Tuning a minibinder against a helix-turn-helix regulator

An isoleucine, the second-to-last residue of the target, offers a binder both a branched hydrophobic side chain and a strand backbone open to hydrogen bonding. It belongs to a helix-turn-helix transcriptional regulator from the Terrabacteria group, possibly represented here by a single domain. All structures and binding outcomes below came from computation, with nothing measured in the laboratory.

Target sequence: MTLNLNVEYLREILNTRGWSERQFALKTGLSSSTVSRILNKKRGVGAKTLLAIREALKDIPLEKLFFIN

Starting 92-residue minibinder: SAEEELAEALKSAAKEFLESVAEEMEEKGEEGRKYTEEDLKEVLEATSMFFEVFIAQKRQKGVSEKQLEKLKKLADEYLKGLEKAFRKLINQ

In silico complex, binder last:
């Protein structure tokens, strides 16, 4: 079992808030290329990255952003 | 029992999650890298987040609040044991 990011939901949040990938990268401290790869599902997401995303989106319930398969 | 099955599921899931975290840390670390208090904070926060999601998913599947409270207590005990074990790595 692993902790996974709901990429589809994250995209909806970014679109609703009007945040570019660059703006999200700044808010999370991730590189823009890392954000792009995550959003296009070209890269697995490690614990540091999941925590950075959680910290940037504290107002979102964890179970909406993340899931365990 | 259902209680025993939930406890085993939590422990098994946490073990797999922590194996994945350890692999990530080994890939990014150099051989001989010493673990730090920042590493401990990250591991504990990530594992705590994992447990929060695990419990939320069980609630969504209809697990009773009484059983969920037992899982929360087990998760707390797991985190305390994890902290103690990780601190031994820091102090080596």
């Amino acid at each position: 079992m692993t902790l996974n990011l709901n990429v589809e939901y994250l995209r909806e949040i970014l679109n609703t808030r009007g945040w570019s990938e660059r703006q999200f990268a700044l808010k999370t401290g991730l590189s823009s290329s890392t954000v792009s790869r995550i959003l296009n599902k070209k890269r697995g997401v490690g614990a540091k990255t999941l925590l950075a995303i959680r910290e940037a989106l504290k107002d979102i319930p964890l179970e909406k952003l993340f899931f365990i398969n | 029992s259902a209680e025993e099955e939930l406890a085993e599921a939590l422990k098994s899931a946490a073990k797999e999650f922590l194996e994945s975290v350890a692999e990530e840390m080994e890939e990014k670390g150099e051989e001989g890298r010493k673990y730090t208090e920042e590493d401990l904070k990250e591991v504990l926060e990530a594992t705590s987040m994992f447990f929060e999601v695990f419990i939320a998913q069980k609630r969504q599947k209809g697990v009773s609040e009484k059983q969920l409270e037992k899982l929360k207590k087990l998760a707390d005990e797991y985190l305390k044991g994890l902290e103690k074990a990780f601190r031994k790595l820091i102090n080596q």

Initially, the binder's helix 2 lay across the target's L3, L51, L62, F66 and I68, while helix 1 reached the target's N-terminus and the region around its G46. Each step edited the baseline, meaning the best design so far.

Step 1 made E5R in helix 1, where the glutamate had no lasting contact with the target. Predicted affinity was essentially unchanged, and the edit was dropped. The arginine found no partner either, probably explaining why reversing the charge mattered so little.

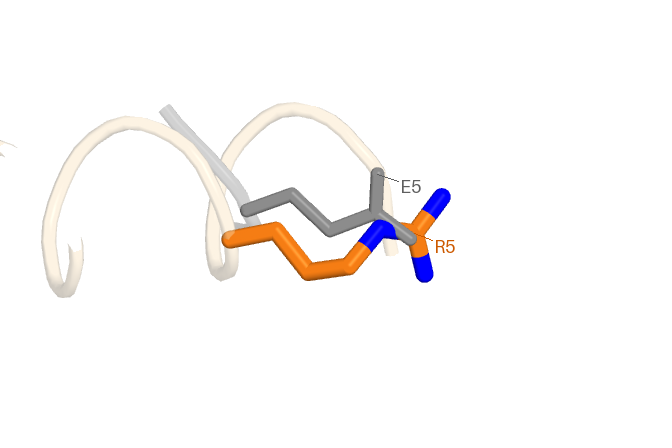
E5R, with the old side chain gray and the new one orange; target residues, blue in close-ups, are too distant to appear. These views use one predicted model apiece and draw its polar contacts as dashes; the text counts only contacts that most of the models share.

Step 2 tried A14V, at another helix 1 position out of contact with the target. The design was predicted to bind about as before, so the baseline stayed. The larger valine also remained outside the interface.

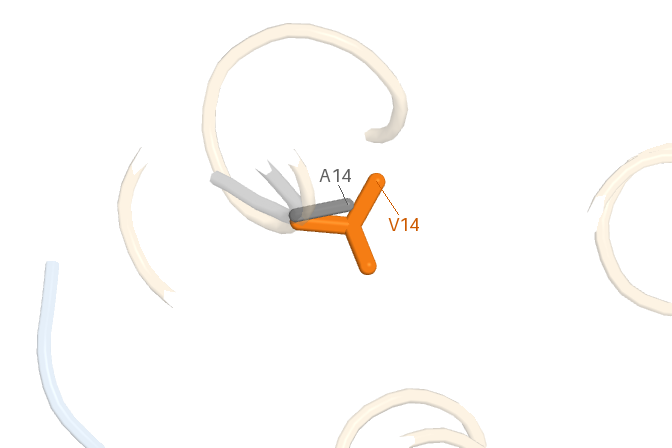
A14V, with no target residue near enough to draw.

Step 3 combined E45D, A46E, F54I and Q57Y in helix 2. The binder's E45 and A46 had touched target L51, while its F54 and Q57 rested against target I68, the glutamine also hydrogen-bonding to that residue's backbone. Predicted affinity was far lower, and the set was discarded. No reliable pose emerged, so contacts could not explain the result, although placing a charge beside a leucine and removing a backbone bond were both plausible costs.

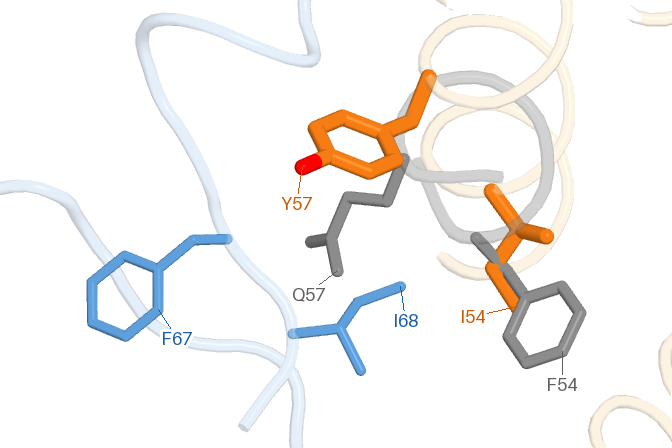
Q57Y and F54I beside target F67 and I68.

Step 4 made A46L alone, replacing the helix 2 alanine that touched target L51. This design was predicted to bind more tightly and became the baseline. The leucine reached both A47 and L51 of the target, suggesting that it filled nonpolar space that alanine left open in this pose.

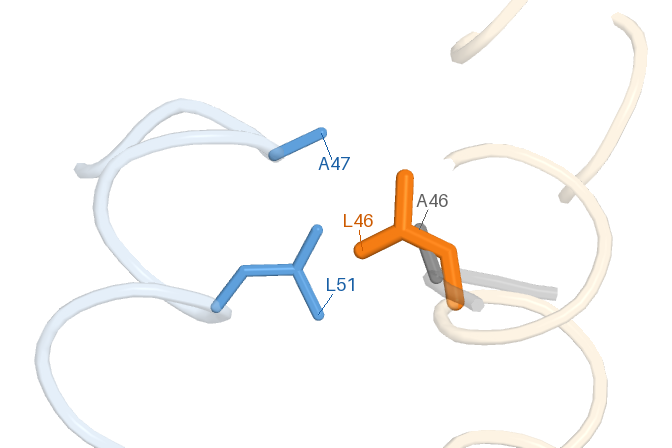
A46L beside target A47 and L51.

Step 5 introduced F50P in helix 2, where the phenylalanine now lay against target M1 and I68. The variant was predicted to bind far more weakly and was set aside. Proline only grazed target L3 and I68, and helix 1 lost contacts with the target's N-terminus. Proline offers little reach and lacks the backbone NH that a helix uses for hydrogen bonding, so both packing and helix geometry may have suffered.

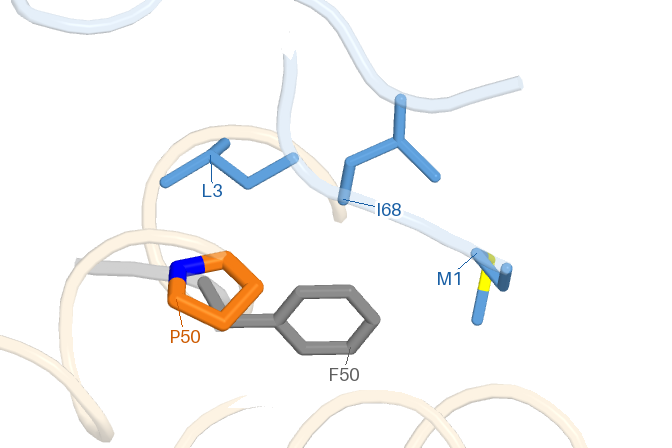
F50P with target M1, L3 and I68.

Step 6 made F50M, replacing the same ring against target M1 and I68. Predicted affinity was higher, and M50 joined L46 in the baseline. Methionine contacted target T2, L3 and I68, while target M1 traded the binder's A13 and E16 for its E5, A9 and S12. A flexible hydrophobic chain probably fitted between the target's terminal strands more easily than a rigid ring.

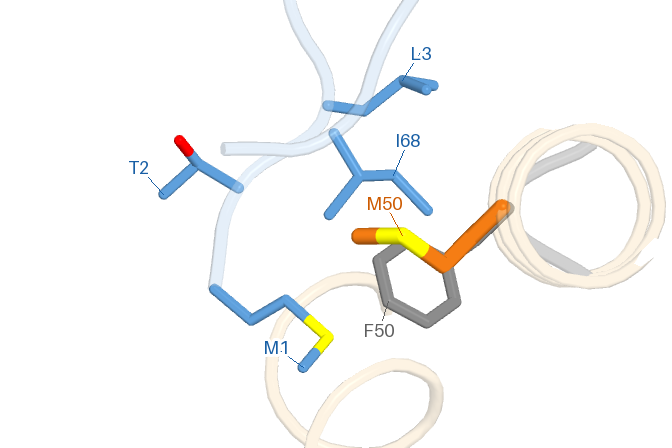
F50M with target M1, T2, L3 and I68.

Step 7 brought together F17L in helix 1 and E42N, M50P and E52Q in helix 2. Binder F17 and E42 had both met target K48 and L51, with E42 salt-bridged to the lysine; M50 had touched target T2, L3 and I68, and E52 target L62. Much lower predicted affinity left the baseline in place. The salt bridge vanished, L17 merely brushed target A47, and P50 kept only target L3. Step 5 made proline a likely contributor, though the other edits could have added to the loss.

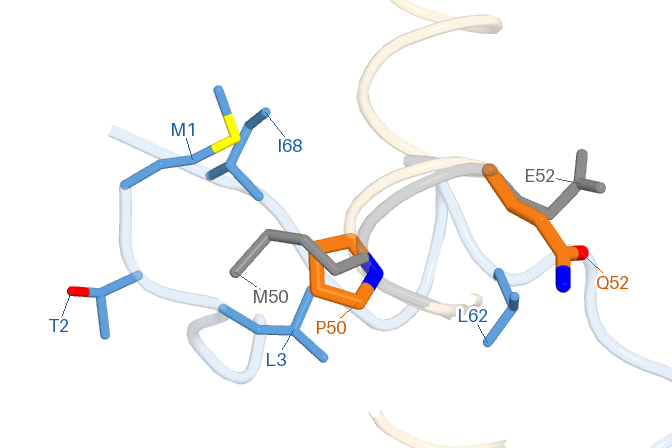
M50P and E52Q with target M1, T2, L3, L62 and I68.

Step 8 applied E5D, F17M, L46K and E52M. On the target, the old side chains had contacted M1, the K48 and L51 pair, the A47 and L51 pair, and L62, respectively. The design was predicted to bind much more weakly and was not kept. Binder M17 and K46 both lacked the contact with target L51, and the lysine lay against target L3 and A47. A charge in such nonpolar surroundings may have been costly, but it was not tested alone.

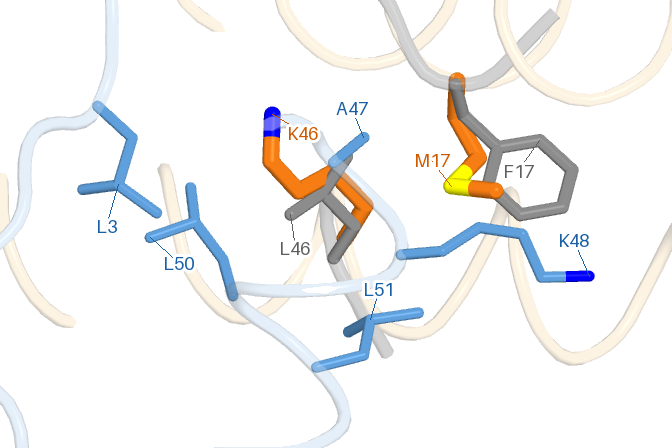
L46K and F17M with target L3, A47, K48, L50 and L51.

Step 9 made L46A, M50Q, V63A and K72R. Binder L46 had covered target A47 and L51, and M50 target T2, L3 and I68; V63 in a binder loop and K72 in helix 3 had no regular partners. Predicted affinity came out far lower, and the baseline held. The alanine at 46 scarcely reached target L51, and the glutamine retained only target I68. Reduced hydrophobic contact at neighboring helical turns was a reasonable explanation.

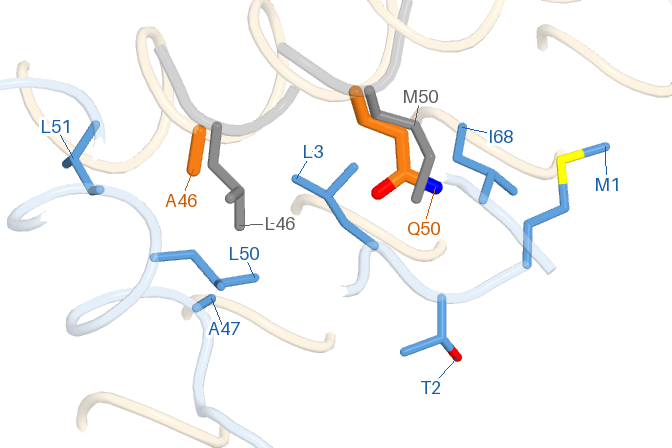
M50Q and L46A among target residues including L3, A47, L51 and I68.

Step 10 tested S20K, at a helix 1 serine that lightly touched target A47 and K48. This lone edit was predicted to make the design bind far more weakly, and it was rejected. Lysine made no stable contact, and binder F17, M50 and F54 lost their hold on target L51, T2 and I68, respectively. Its bulk, or repulsion from target K48, may have disturbed the wider interface.

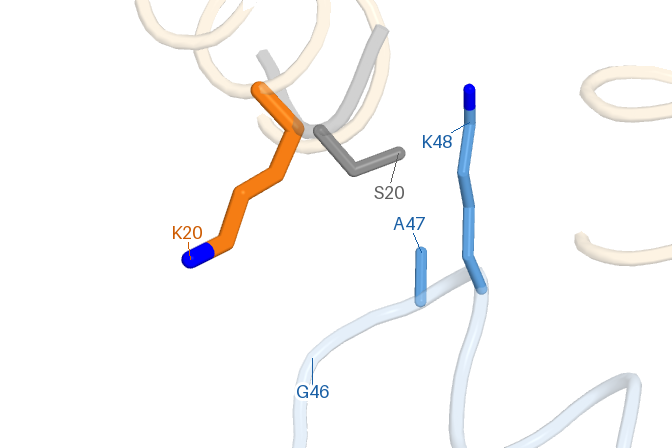
S20K near target G46, A47 and K48.

Step 11 made Q60R in helix 2, where glutamine had no persistent target partner. Predicted affinity stayed about level, and Q60 was retained. Despite its length, arginine formed no lasting contact either.

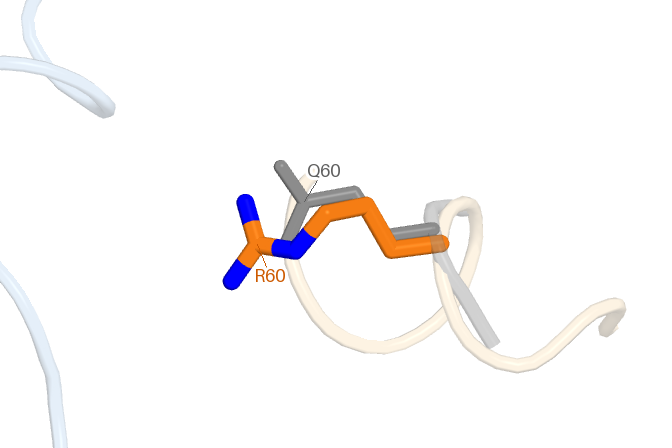
Q60R, with no target residue within drawing distance.

Step 12 tried A22G, at a helix 1 alanine clear of the target. Modelled binding hardly changed, so the baseline remained. Glycine also made no contact, and its tendency to loosen helices apparently mattered little here.

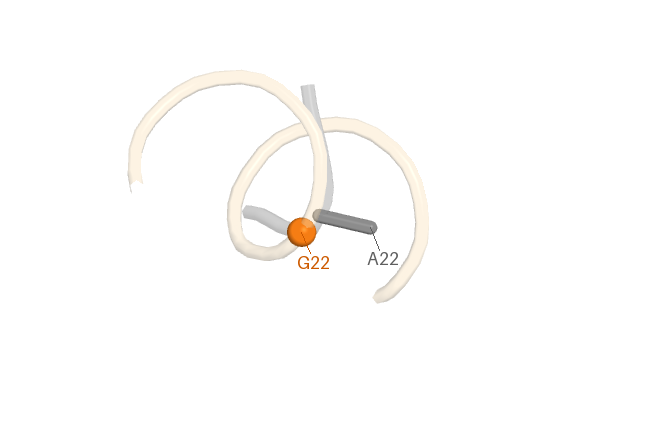
A22G, with no target residue close enough to show.

Step 13 combined A9S and E24F in helix 1 with L46N and F54Y in helix 2. Previously, A9 had touched target M1, E24 had salt-bridged to target K48, L46 had met target A47 and L51, and F54 target M1 and I68. The variant was predicted to bind far more weakly and was dropped. F24 rested on target K48 without a complementary charge, N46 only skimmed target A47, and Y54 lost target I68. Any of these changes could have contributed.

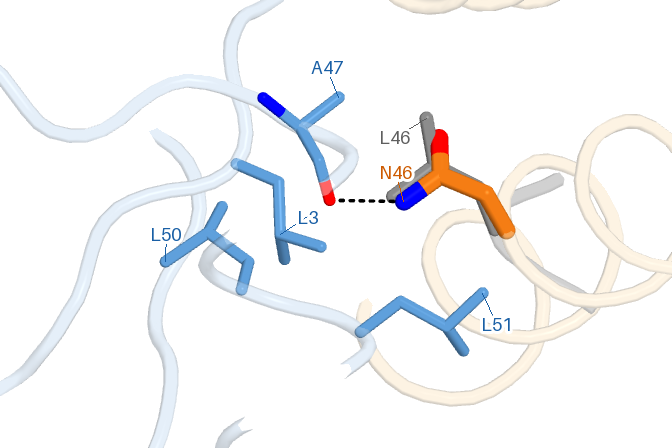
L46N with target L3, A47, L50 and L51.

Step 14 made E5K, E45Q, M49F and F54P. Binder E5 had contacted target M1; in helix 2, E45 had met target L51, M49 target L3, R54, L62 and F66, and F54 target M1 and I68. Predicted affinity was much lower, and nothing was carried forward. F49 kept the methionine's partners and added target L51, but P54 hardly reached target I68, and binder Q57 lost its backbone hydrogen bond there. Proline may have distorted the helix, although its effect was not isolated.

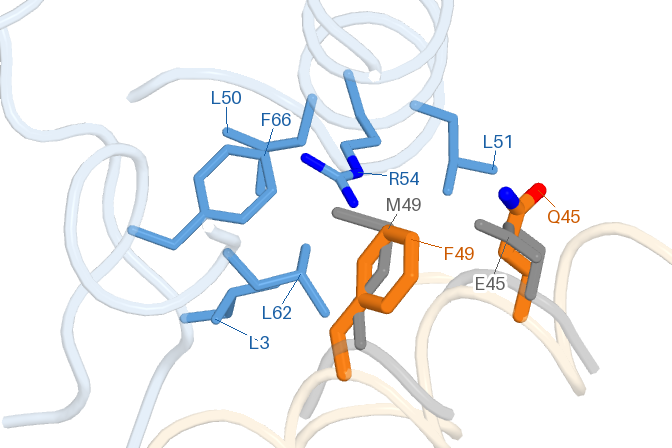
M49F and E45Q with target L3, L50, L51, R54, L62 and F66.

Step 15 introduced A2V and E16N in helix 1 with E42D and L46A in helix 2. Binder A2 had been free of the target, E16 had touched target T2, E42 had engaged target K48 and L51, and L46 target A47 and L51. The design was predicted to bind more tightly, and all four edits entered the baseline. N16 hydrogen-bonded to the backbone of target M1, D42 preserved the salt bridge, A46 touched target A47, and V2 stayed free. The pose shifted, moving binder F17 onto target L3, G46 and L50. This new seating may have made leucine's bulk at 46 unnecessary, but no single edit could be credited.

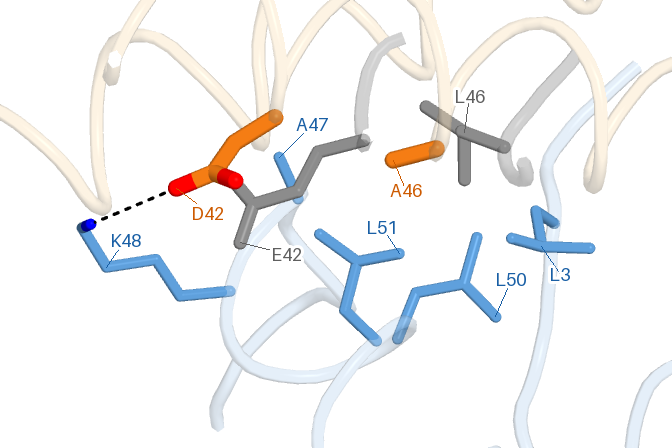
L46A and E42D with target L3, A47, K48, L50 and L51.

Step 16 applied S12W, N16L and E24N in helix 1 and E27Y in the following loop. Binder S12 and N16 had hydrogen-bonded to the backbone of target M1. E24 had bonded to the backbone of target A47, K48 and T49 and paired with target R43, while E27 had salt-bridged to target R37 and R43. Predicted affinity was far lower, so the baseline stood. In a shifted pose, W12 lay on target T2 and L3, L16 and N24 made only glancing contacts, and Y27 made none. The new packing probably could not replace the lost polar network.

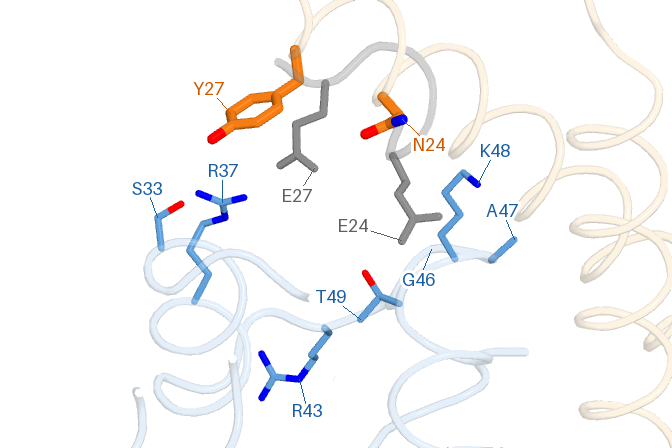
E24N and E27Y with target residues including R37, R43, A47, K48 and T49.

The best design overall came from step 15 and was predicted to bind far more tightly than the start. It carried A2V, E16N, E42D and F50M, with position 46 back at alanine.

Final sequence: SVEEELAEALKSAAKNFLESVAEEMEEKGEEGRKYTEEDLKDVLEATSMMFEVFIAQKRQKGVSEKQLEKLKKLADEYLKGLEKAFRKLINQ

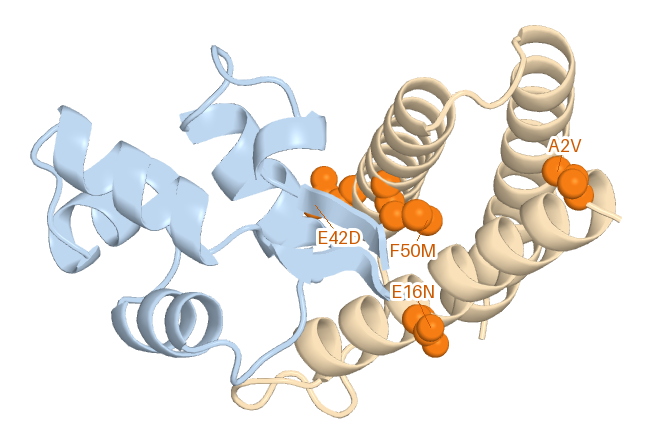
The final complex, with the target pale blue, the binder pale orange and side chains that differ from the start as orange spheres.

Against this target, the predictions favored a hydrophobic face on binder helix 2: M49 against target L50, L51 and L62, V53 against target L3, L62 and F66 to I68, and F54 beside target I68. At binder position 50, flexible methionine was preferred to phenylalanine. Position 46 suited a nonpolar residue, leucine in the earlier pose or alanine in the later one, and binder F17 extended the hydrophobic surface from helix 1.

Around that core, the favored model placed hydrogen-bonding side chains at binder positions 12, 16 and 57, facing the backbone of target M1 and I68. Acidic residues at binder positions 24, 27 and 42 met the target's basic R37, R43 and K48. These polar roles rested on modelled contacts and grouped edits, so they were less certain. The predictions most clearly disfavored proline at 50 and lysine at 20, and more tentatively argued against proline at 54, polar or charged residues at 46, and removal of the acids facing the target's basic patch.